Client: The target is the addiction module toxin RelE: MVEKRLLWSGTSKADLKAFPADARRVAGYQLWLVQLGRNPDDWKPLPTVGIGVKEIRIHTGREHRVIYIASFGEGIYVLHAFEKKTRKTSKPDLELAGSRLREVIRRHRAREAERR
The starting antibody Fv, with heavy (HC) and light (LC) chains each numbered sequentially, is: VH: QVQLLESGGKLVKPGGSLRLSCAASGFTFKVFLDIWIRQAPGKGLEWISYIGSGSSFMIYADSLMGRFTISRDNAKNSLYLQMNSLRTEDTAVYYCARGSLTLRPSSGPSLGINHWGQGTLVTVSS VL: DIVMTQSPLSLPVTPGEPASISCRSSQSRLYSNRKIYLEWYLQKPGQSPQLLIYLVSKRASGVPDRFSGSGSGTDFTLKISRVEAEDAGVYYCMQSNPPLLTFGGGTKVEIK

Structure prediction before any mutation:
């Protein structure tokens, strides 16, 4: 089986690498499932960020989140990785993921225009 | 007929290095984990590491403290364990094993380690 | 930091009699998707381990129906309804909640 490529927006790769070791290992496993074309074990949709955007929920005694979209043919975009400090995902985290998604869409459309 | 065959186990001095190999044959499923598990003489089973079928995801037991590296050669369908800074407590039979992820919708993804090699003995002694 | 504790350490059994092996986890094994990834393995003398049970209670291919698994939370049990001579060996439970694997310490079943 061919795994889909992970594509990293902004600082998302560095942010995920900065997770505590237990959370980082869980994140890696869950993203591997997504690369195989499956849903993570614990996730929810984030339609307020965008259609097809999903949040991986990571529980290791602390709460972490990885926001991604797998709707693009070139691979899976990891939009944001962060520790959830409160019960709700914070507005700045949702806004950052949204900003990164808009850039992904802009670049995707530019590539499609060049191929035409 | 599926088969896993380990090789490379031998006597090594403390501080030394050793690379174990595992050849897989006869498997037809495409989504799996390749796993190293060891058993010290007279002791129980201890998980060391596993690597996903695409070779992009690997996990290690915390107790190894970065001394071991798992890898695959997909073209040869072979699994490897590079062991560095060996200690006497690393003395064990090392098994390679393969677990397929269940694809059935009703079961969800589950790991069952249903294929095991015969093991290769690593002895770390002065 | 999951610890899997098995009891008893040794279990002598008369052929034809039932056997029961306990496995206890230091923390609940219920995973975030509401499944429990708990497995049982048998290592017969001089052999590699073999899978008996996965997902707490599902028998692996070729495993006789005299083997059954049960449990929830932190407490799990493997039962053999009528022990046969070929069942001798060391039984291990294993938790496989992603991404880490943890074996129990083992229970040696001896046929009297």
């Amino acid at each position: 089986m061919v795994e889909k490529r992970l594509l990293w927006s902004g600082t998302s790769k560095a942010d995920l690498k900065a997770f505590p070791a237990d959370a980082r290992r869980v994140a890696g496993y869950q993203l591997w499932l997504v690369q195989l074309g499956r849903n993570p074990d614990d996730w929810k949709p984030l339609p307020t960020v965008g259609i097809g955007v999903k949040e991986i929920r990571i529980h290791t005694g602390r709460e972490h989140r990885v926001i991604y979209i797998a709707s693009f043919g070139e691979g899976i975009y990891v939009l944001h990785a962060f520790e959830k400090k409160t019960r709700k995902t914070s507005k700045p985290d949702l806004e950052l993921a949204g900003s990164r998604l808009r850039e992904v869409i802009r670049r995707h459309r530019a590539r499609e225009a060049e191929r035409r | 007929q599926v088969q896993l065959l380990e090789s490379g186990g031998k006597l090594v001095k403390p501080g030394g290095s050793l690379r174990l190999s595992c050849a897989a044959s006869g498997f037809t499923f495409k989504v799996f984990l390749d796993i190293w598990i060891r058993q010290a003489p007279g002791k129980g089973l201890e998980w060391i590491s596993y690597i996903g079928s695409g070779s992009s995801f690997m996990i290690y037991a915390d107790s190894l403290m970065g001394r071991f590296t798992i890898s695959r050669d997909n073209a040869k369908n072979s699994l490897y364990l590079q062991m560095n800074s060996l200690r006497t407590e690393d003395t064990a039979v090392y098994y390679c094993a393969r677990g397929s992820l269940t694809l059935r919708p009703s079961s969800g993804p589950s790991l069952g380690i249903n294929h095991w090699g015969q093991g290769t003995l690593v002895t770390v002694s002065s | 930091d999951i610890v899997m504790t098995q009891s008893p350490l040794s279990l002598p059994v008369t052929p034809g009699e039932p056997a029961s092996i306990s496995c206890r986890s230091s923390q609940s094994r219920l995973y975030s998707n509401r499944k429990i990834y708990l497995e049982w393995y048998l290592q017969k003398p001089g052999q590699s381990p073999q899978l008996l049970i996965y997902l707490v209670s599902k028998r692996a291919s070729g495993v006789p129906d005299r083997f059954s698994g049960s449990g929830s939370g932190t407490d799990f049990t493997l039962k053999i309804s009528r022990v046969e001579a070929e069942d001798a060996g060391v039984y291990y439970c294993m938790q496989s909640n992603p991404p880490l694997l943890t074996f129990g310490g083992g229970t040696k079943v001896e046929i009297k």

Consultant: Every structure and binding outcome here is predicted, and none is measured.

Client: Evaluate G to R at HC position 54, in CDR-H2, where the backbone hydrogen-bonds to target E3.

Consultant: Predicted affinity decreases. No reliable pose emerges. Arginine could complement glutamate, but may be too bulky here.

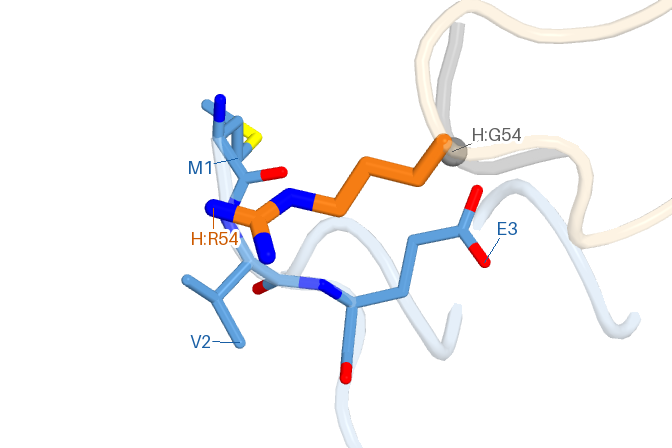
HC G to R at position 54, overlaid on the earlier pose near target M1, V2 and E3, with the old side chain gray, the new orange and the target blue. Here and below, any dashes link polar atoms that lie close in one sampled model; a bond that most other predictions lack is treated as absent in the text.

Client: What is expected from L to S at HC position 33 with L to M at LC position 100? These leucines contact target W32 and R25, respectively.

Consultant: Probably diminished binding. The pose is uncertain. Serine may leave the tryptophan less covered, though either mutation could be responsible.

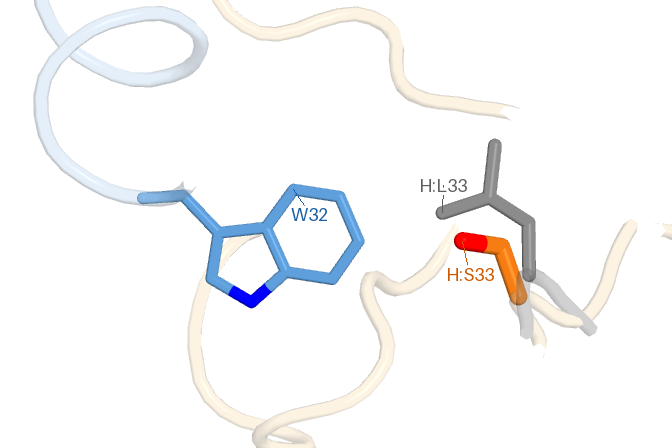
HC L to S at position 33, overlaid on the earlier pose beside target W32.

Client: Is Y to K at LC position 31 worth pursuing? This CDR-L1 tyrosine hydrogen-bonds to target Q30 and D41 and rests against the latter.

Consultant: No, it is predicted to bind worse. The model finds no dependable placement. A positive charge apparently cannot replace the ring and hydroxyl.

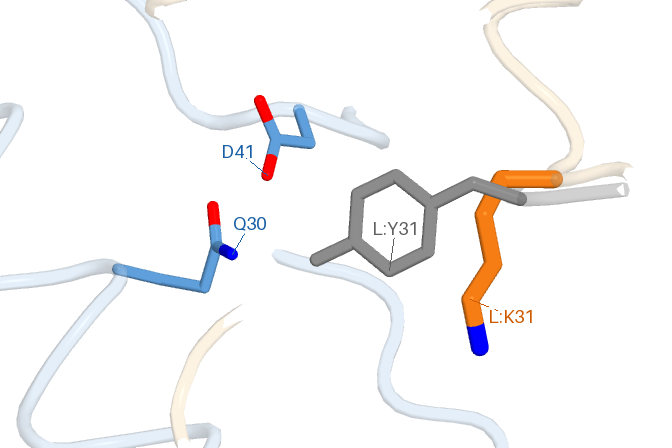
LC Y to K at position 31, with target Q30 and D41.

Client: Evaluate N to W at LC position 33, which grazes target D41.

Consultant: Computed affinity decreases. Docking is uncertain, and a large indole may fit poorly at this polar edge.

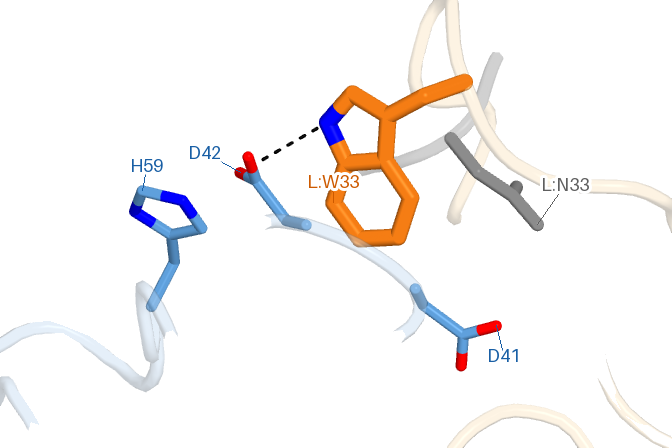
LC N to W at position 33, with target D41, D42 and H59.

Client: What should I expect from S to R at HC position 55, just within reach of target E3?

Consultant: Probably unchanged binding. The arginine makes no lasting contact, so its charge seems to go unused.

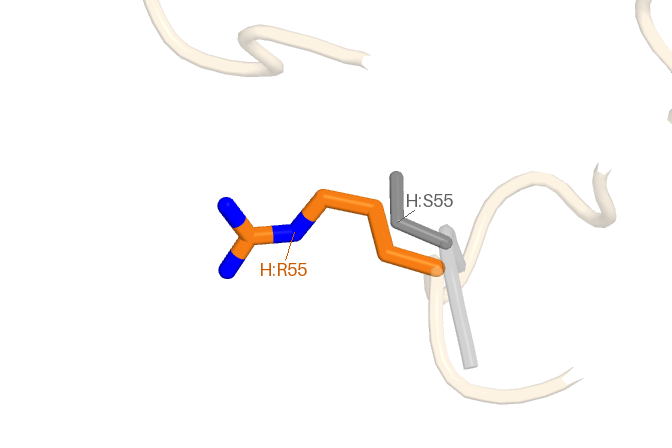
HC S to R at position 55, with no target residue close enough to draw.

Client: Is S to R at LC position 32 with L to E at LC position 100 worth pursuing? The serine brushes target D41, D42 and H59, and the leucine lies against target R25.

Consultant: No, modelled binding is worse. Both new charges look complementary, yet no convincing pose forms. Losing the leucine's packing may matter, but the mutations cannot be separated.

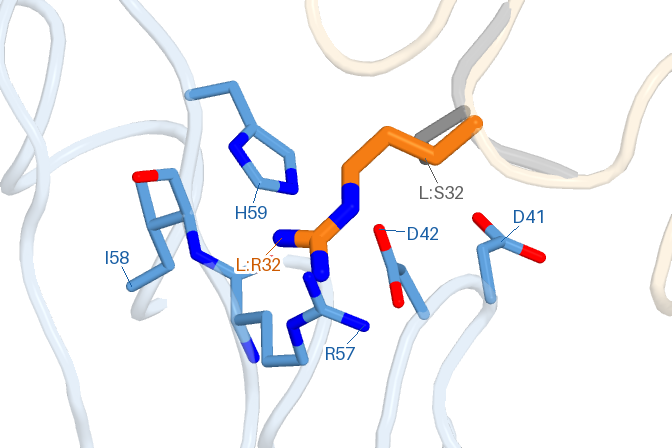
LC S to R at position 32, overlaid on the earlier pose near target D41, D42, R57, I58 and H59.

Client: Evaluate G to S at HC position 52, which only skims target W32.

Consultant: Predicted affinity increases. Serine now sits against that helix tryptophan, probably filling a small gap. This becomes the working design.

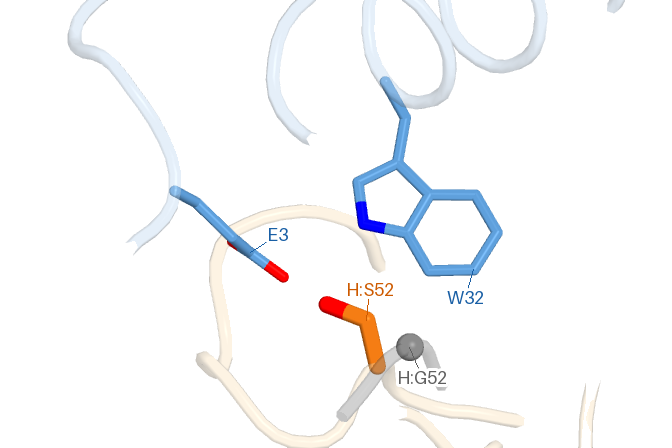
HC G to S at position 52, with target E3 and W32.

Client: What is expected from L to Y at HC position 101 with N to D at LC position 33? The CDR-H3 leucine contacts target W32, and the asparagine grazes target D41.

Consultant: Probably greatly diminished binding. No trustworthy pose remains. Crowding at the tryptophan or repulsion between aspartates could each contribute.

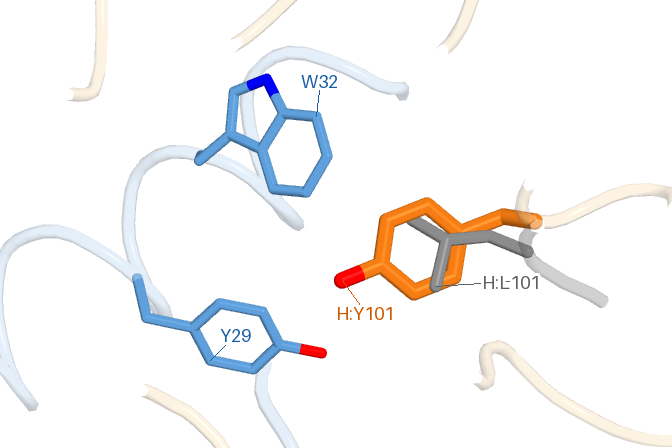
HC L to Y at position 101, with target Y29 and W32.

Client: Is P to G at LC position 98 worth pursuing? This CDR-L3 proline leans on target Y29.

Consultant: No, it is predicted to bind far worse. The pose is unresolved. Glycine removes a ring that suits an aromatic face, and probably loosens the loop.

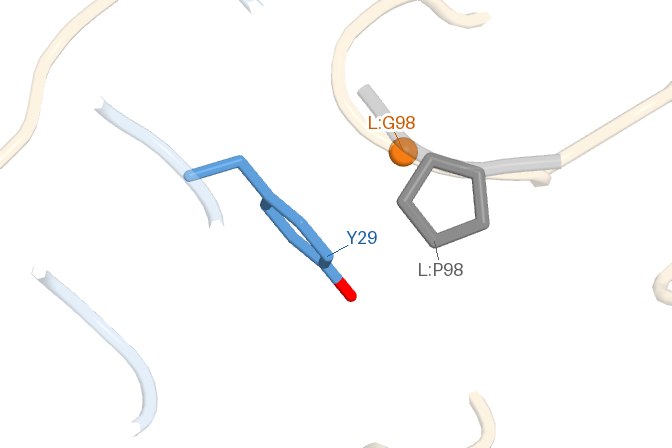
LC P to G at position 98, with target Y29.

Client: Evaluate L to I at HC position 101, which packs against target W32.

Consultant: There is no discernible effect on predicted affinity. Isoleucine keeps that contact, although LC P99 loses target V26. Similar size and hydrophobicity probably suffice. The working design keeps leucine.

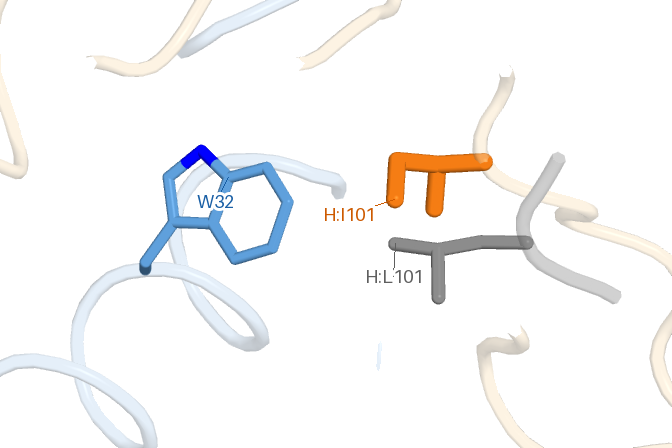
HC L to I at position 101, with target W32.

Client: What is expected from S to D at HC position 56, which hydrogen-bonds to target E3?

Consultant: Probably greatly improved binding. The aspartate hydrogen-bonds to target Q35, while HC S53 picks up target E3. These bonds apparently outweigh the like charge near E3 and three losses: HC L103 packing with target R38, LC Y31 bonding to target Q30, and LC P99 packing with target V26. The mutation joins the working design.

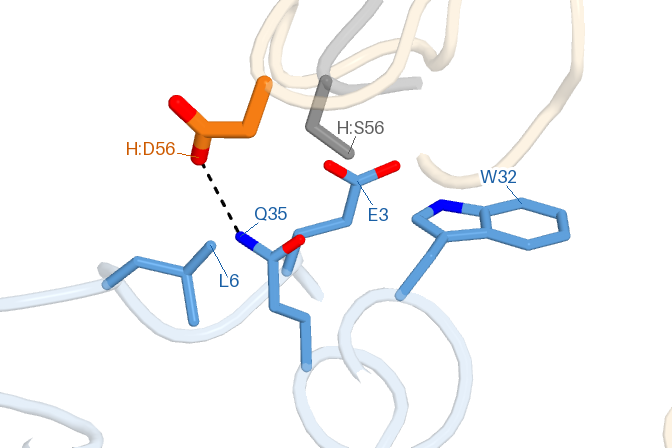
HC S to D at position 56, with target E3, L6, W32 and Q35.

Client: Is F to Y at HC position 57 worth pursuing? The ring covers target G28, Y29 and W32.

Consultant: Not for binding, which is predicted to be unchanged. Tyrosine covers the same helix residues, and its hydroxyl finds no evident partner. Phenylalanine stays.

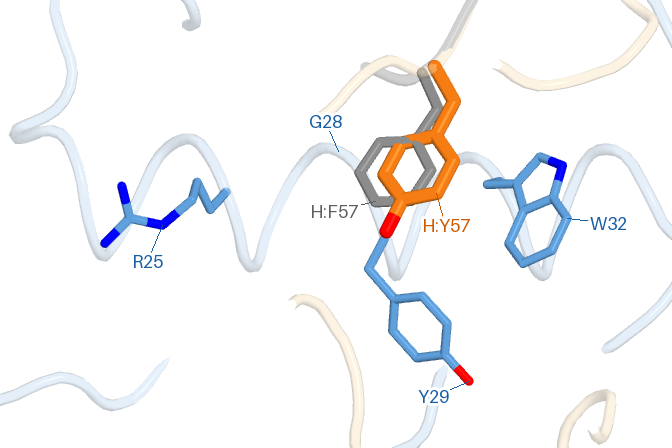
HC F to Y at position 57, with target R25, G28, Y29 and W32.

Client: Evaluate L to Y at HC position 103, now only lightly touching target R38.

Consultant: Computed affinity decreases sharply. Tyrosine touches that arginine just as lightly, so the contacts do not explain the drop.

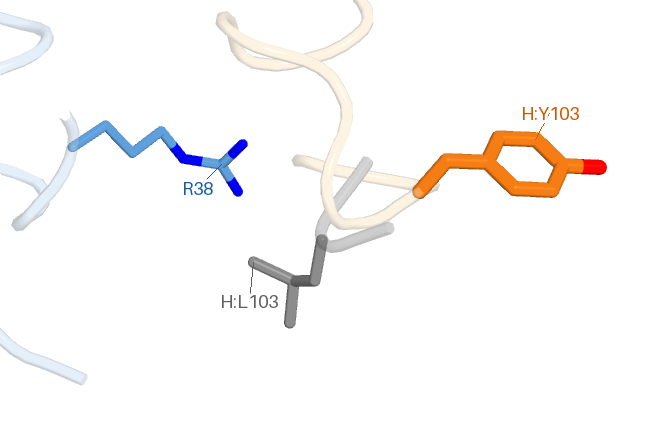
HC L to Y at position 103, with target R38.

Client: What is expected from G to S at HC position 54 with G to E at HC position 108? The first bonds to target E3 through its backbone, and the second grazes target R38.

Consultant: Probably improved binding. Serine keeps the backbone bond and adds another hydrogen bond and packing with E3, while glutamate stays marginal to R38. HC L111 replaces HC L101 against target W32. A small polar side chain may fit position 54 where arginine does not, but neither mutation can take sole credit. Both enter the working design.

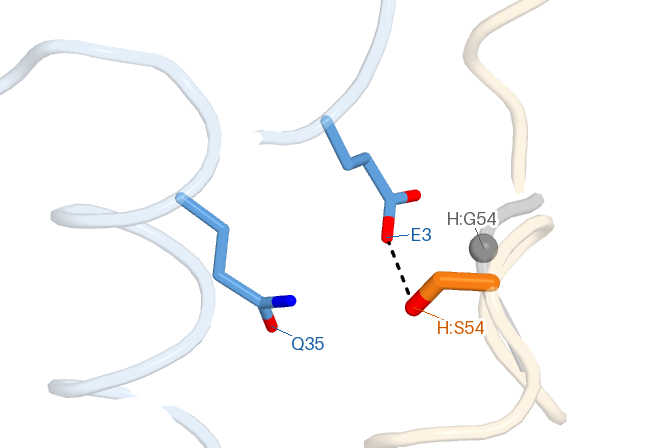
HC G to S at position 54, with target E3 and Q35.

Client: Is F to Y at HC position 57 worth pursuing in this background? The ring still covers target G28, Y29 and W32.

Consultant: No, here it is predicted to bind worse. Its contacts are the same, leaving the decline unexplained. A neutral mutation need not stay neutral as its surroundings change.

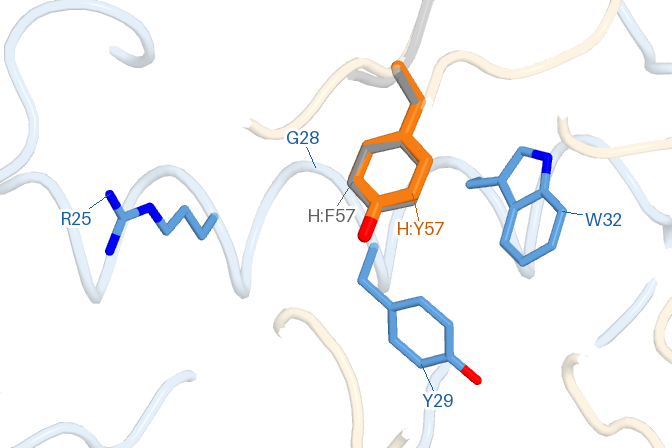
HC F to Y at position 57, with target R25, G28, Y29 and W32.

Client: Evaluate F to Y at HC position 57 with L to Y at HC position 101. The phenylalanine has those same partners, and the leucine now has no stable one.

Consultant: Predicted affinity decreases sharply. HC Y57 keeps its contacts and HC Y101 reaches target W32 and L36, but HC L111 loses W32. The drop exceeds that from HC Y57 alone, suggesting that the bulkier residue at 101 disturbs useful packing.

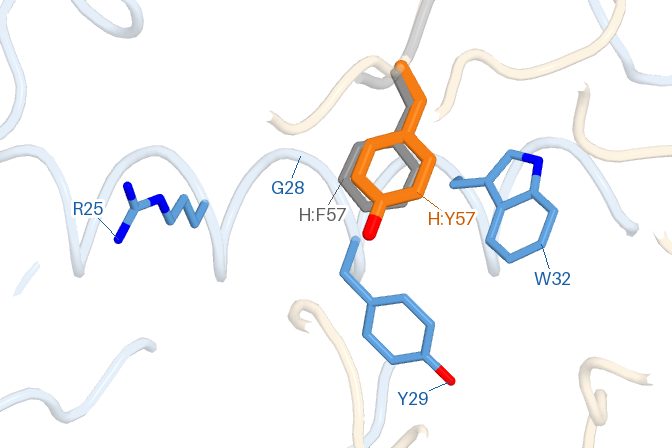
HC F to Y at position 57 in the double variant, with target R25, G28, Y29 and W32.

Client: What is expected from N to D at LC position 33 alone? The asparagine still grazes target D41.

Consultant: Probably greatly diminished binding. The aspartate holds no consistent contact, plausibly because D41 repels it. This may also partly explain the earlier pair containing it.

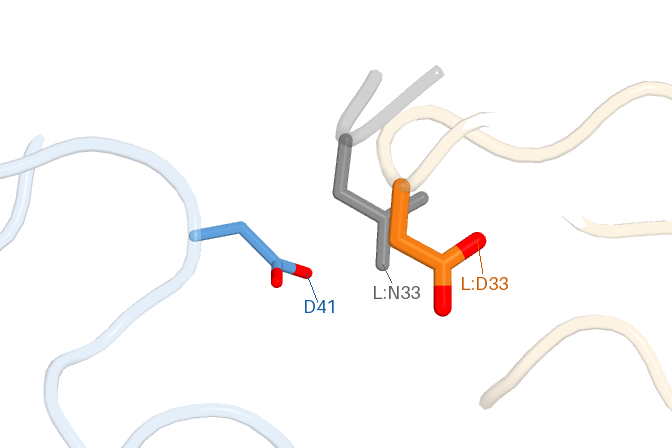
LC N to D at position 33, with target D41.

Client: Which design is best overall?

Consultant: The working design, carrying G to S at HC positions 52 and 54, S to D at HC position 56, and G to E at HC position 108. It is predicted to bind far better than the start, with moderate confidence in the interface.
Its sequence is: VH: QVQLLESGGKLVKPGGSLRLSCAASGFTFKVFLDIWIRQAPGKGLEWISYISSSSDFMIYADSLMGRFTISRDNAKNSLYLQMNSLRTEDTAVYYCARGSLTLRPSSEPSLGINHWGQGTLVTVSS VL: DIVMTQSPLSLPVTPGEPASISCRSSQSRLYSNRKIYLEWYLQKPGQSPQLLIYLVSKRASGVPDRFSGSGSGTDFTLKISRVEAEDAGVYYCMQSNPPLLTFGGGTKVEIK

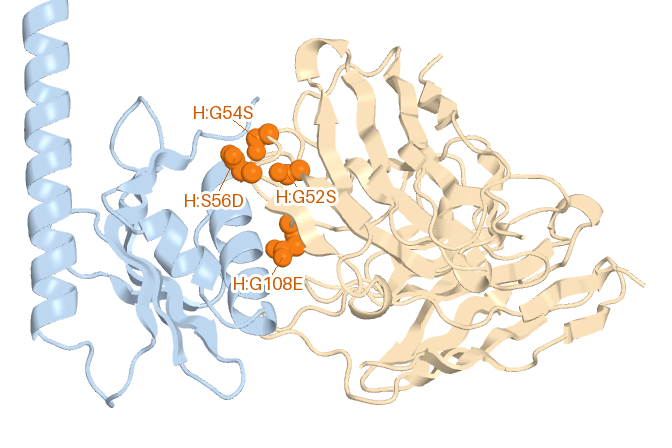
The final complex, with the target pale blue, the binder pale orange and the side chains that differ from the start as orange spheres.

Client: What does this target want from a binder?

Consultant: The predictions favor a close, largely hydrophobic fit around the target helix. HC L33, F57, L103 and L111, with the small S52, surround target W32. HC F57 and LC P98 cover target Y29. Target R25 takes packing from HC I59, LC P99 and LC L100, plus a salt bridge from HC D62.

Around that core, they favor short polar side chains: HC S53 and S54 for target E3, and HC D56 for target Q35. HC K30, V31 and P105 cover the target's N-terminus, HC S107 and P109 meet target R38, and LC Y31 supplies a ring and a hydrogen bond at target D41.

They disfavor arginine at HC 54, tyrosine at HC 57, 101 or 103 in this final setting or the nearest one tried, aspartate or tryptophan at LC 33, and giving up LC Y31 or P98. An opposite charge placed near a charged target residue is not enough by itself.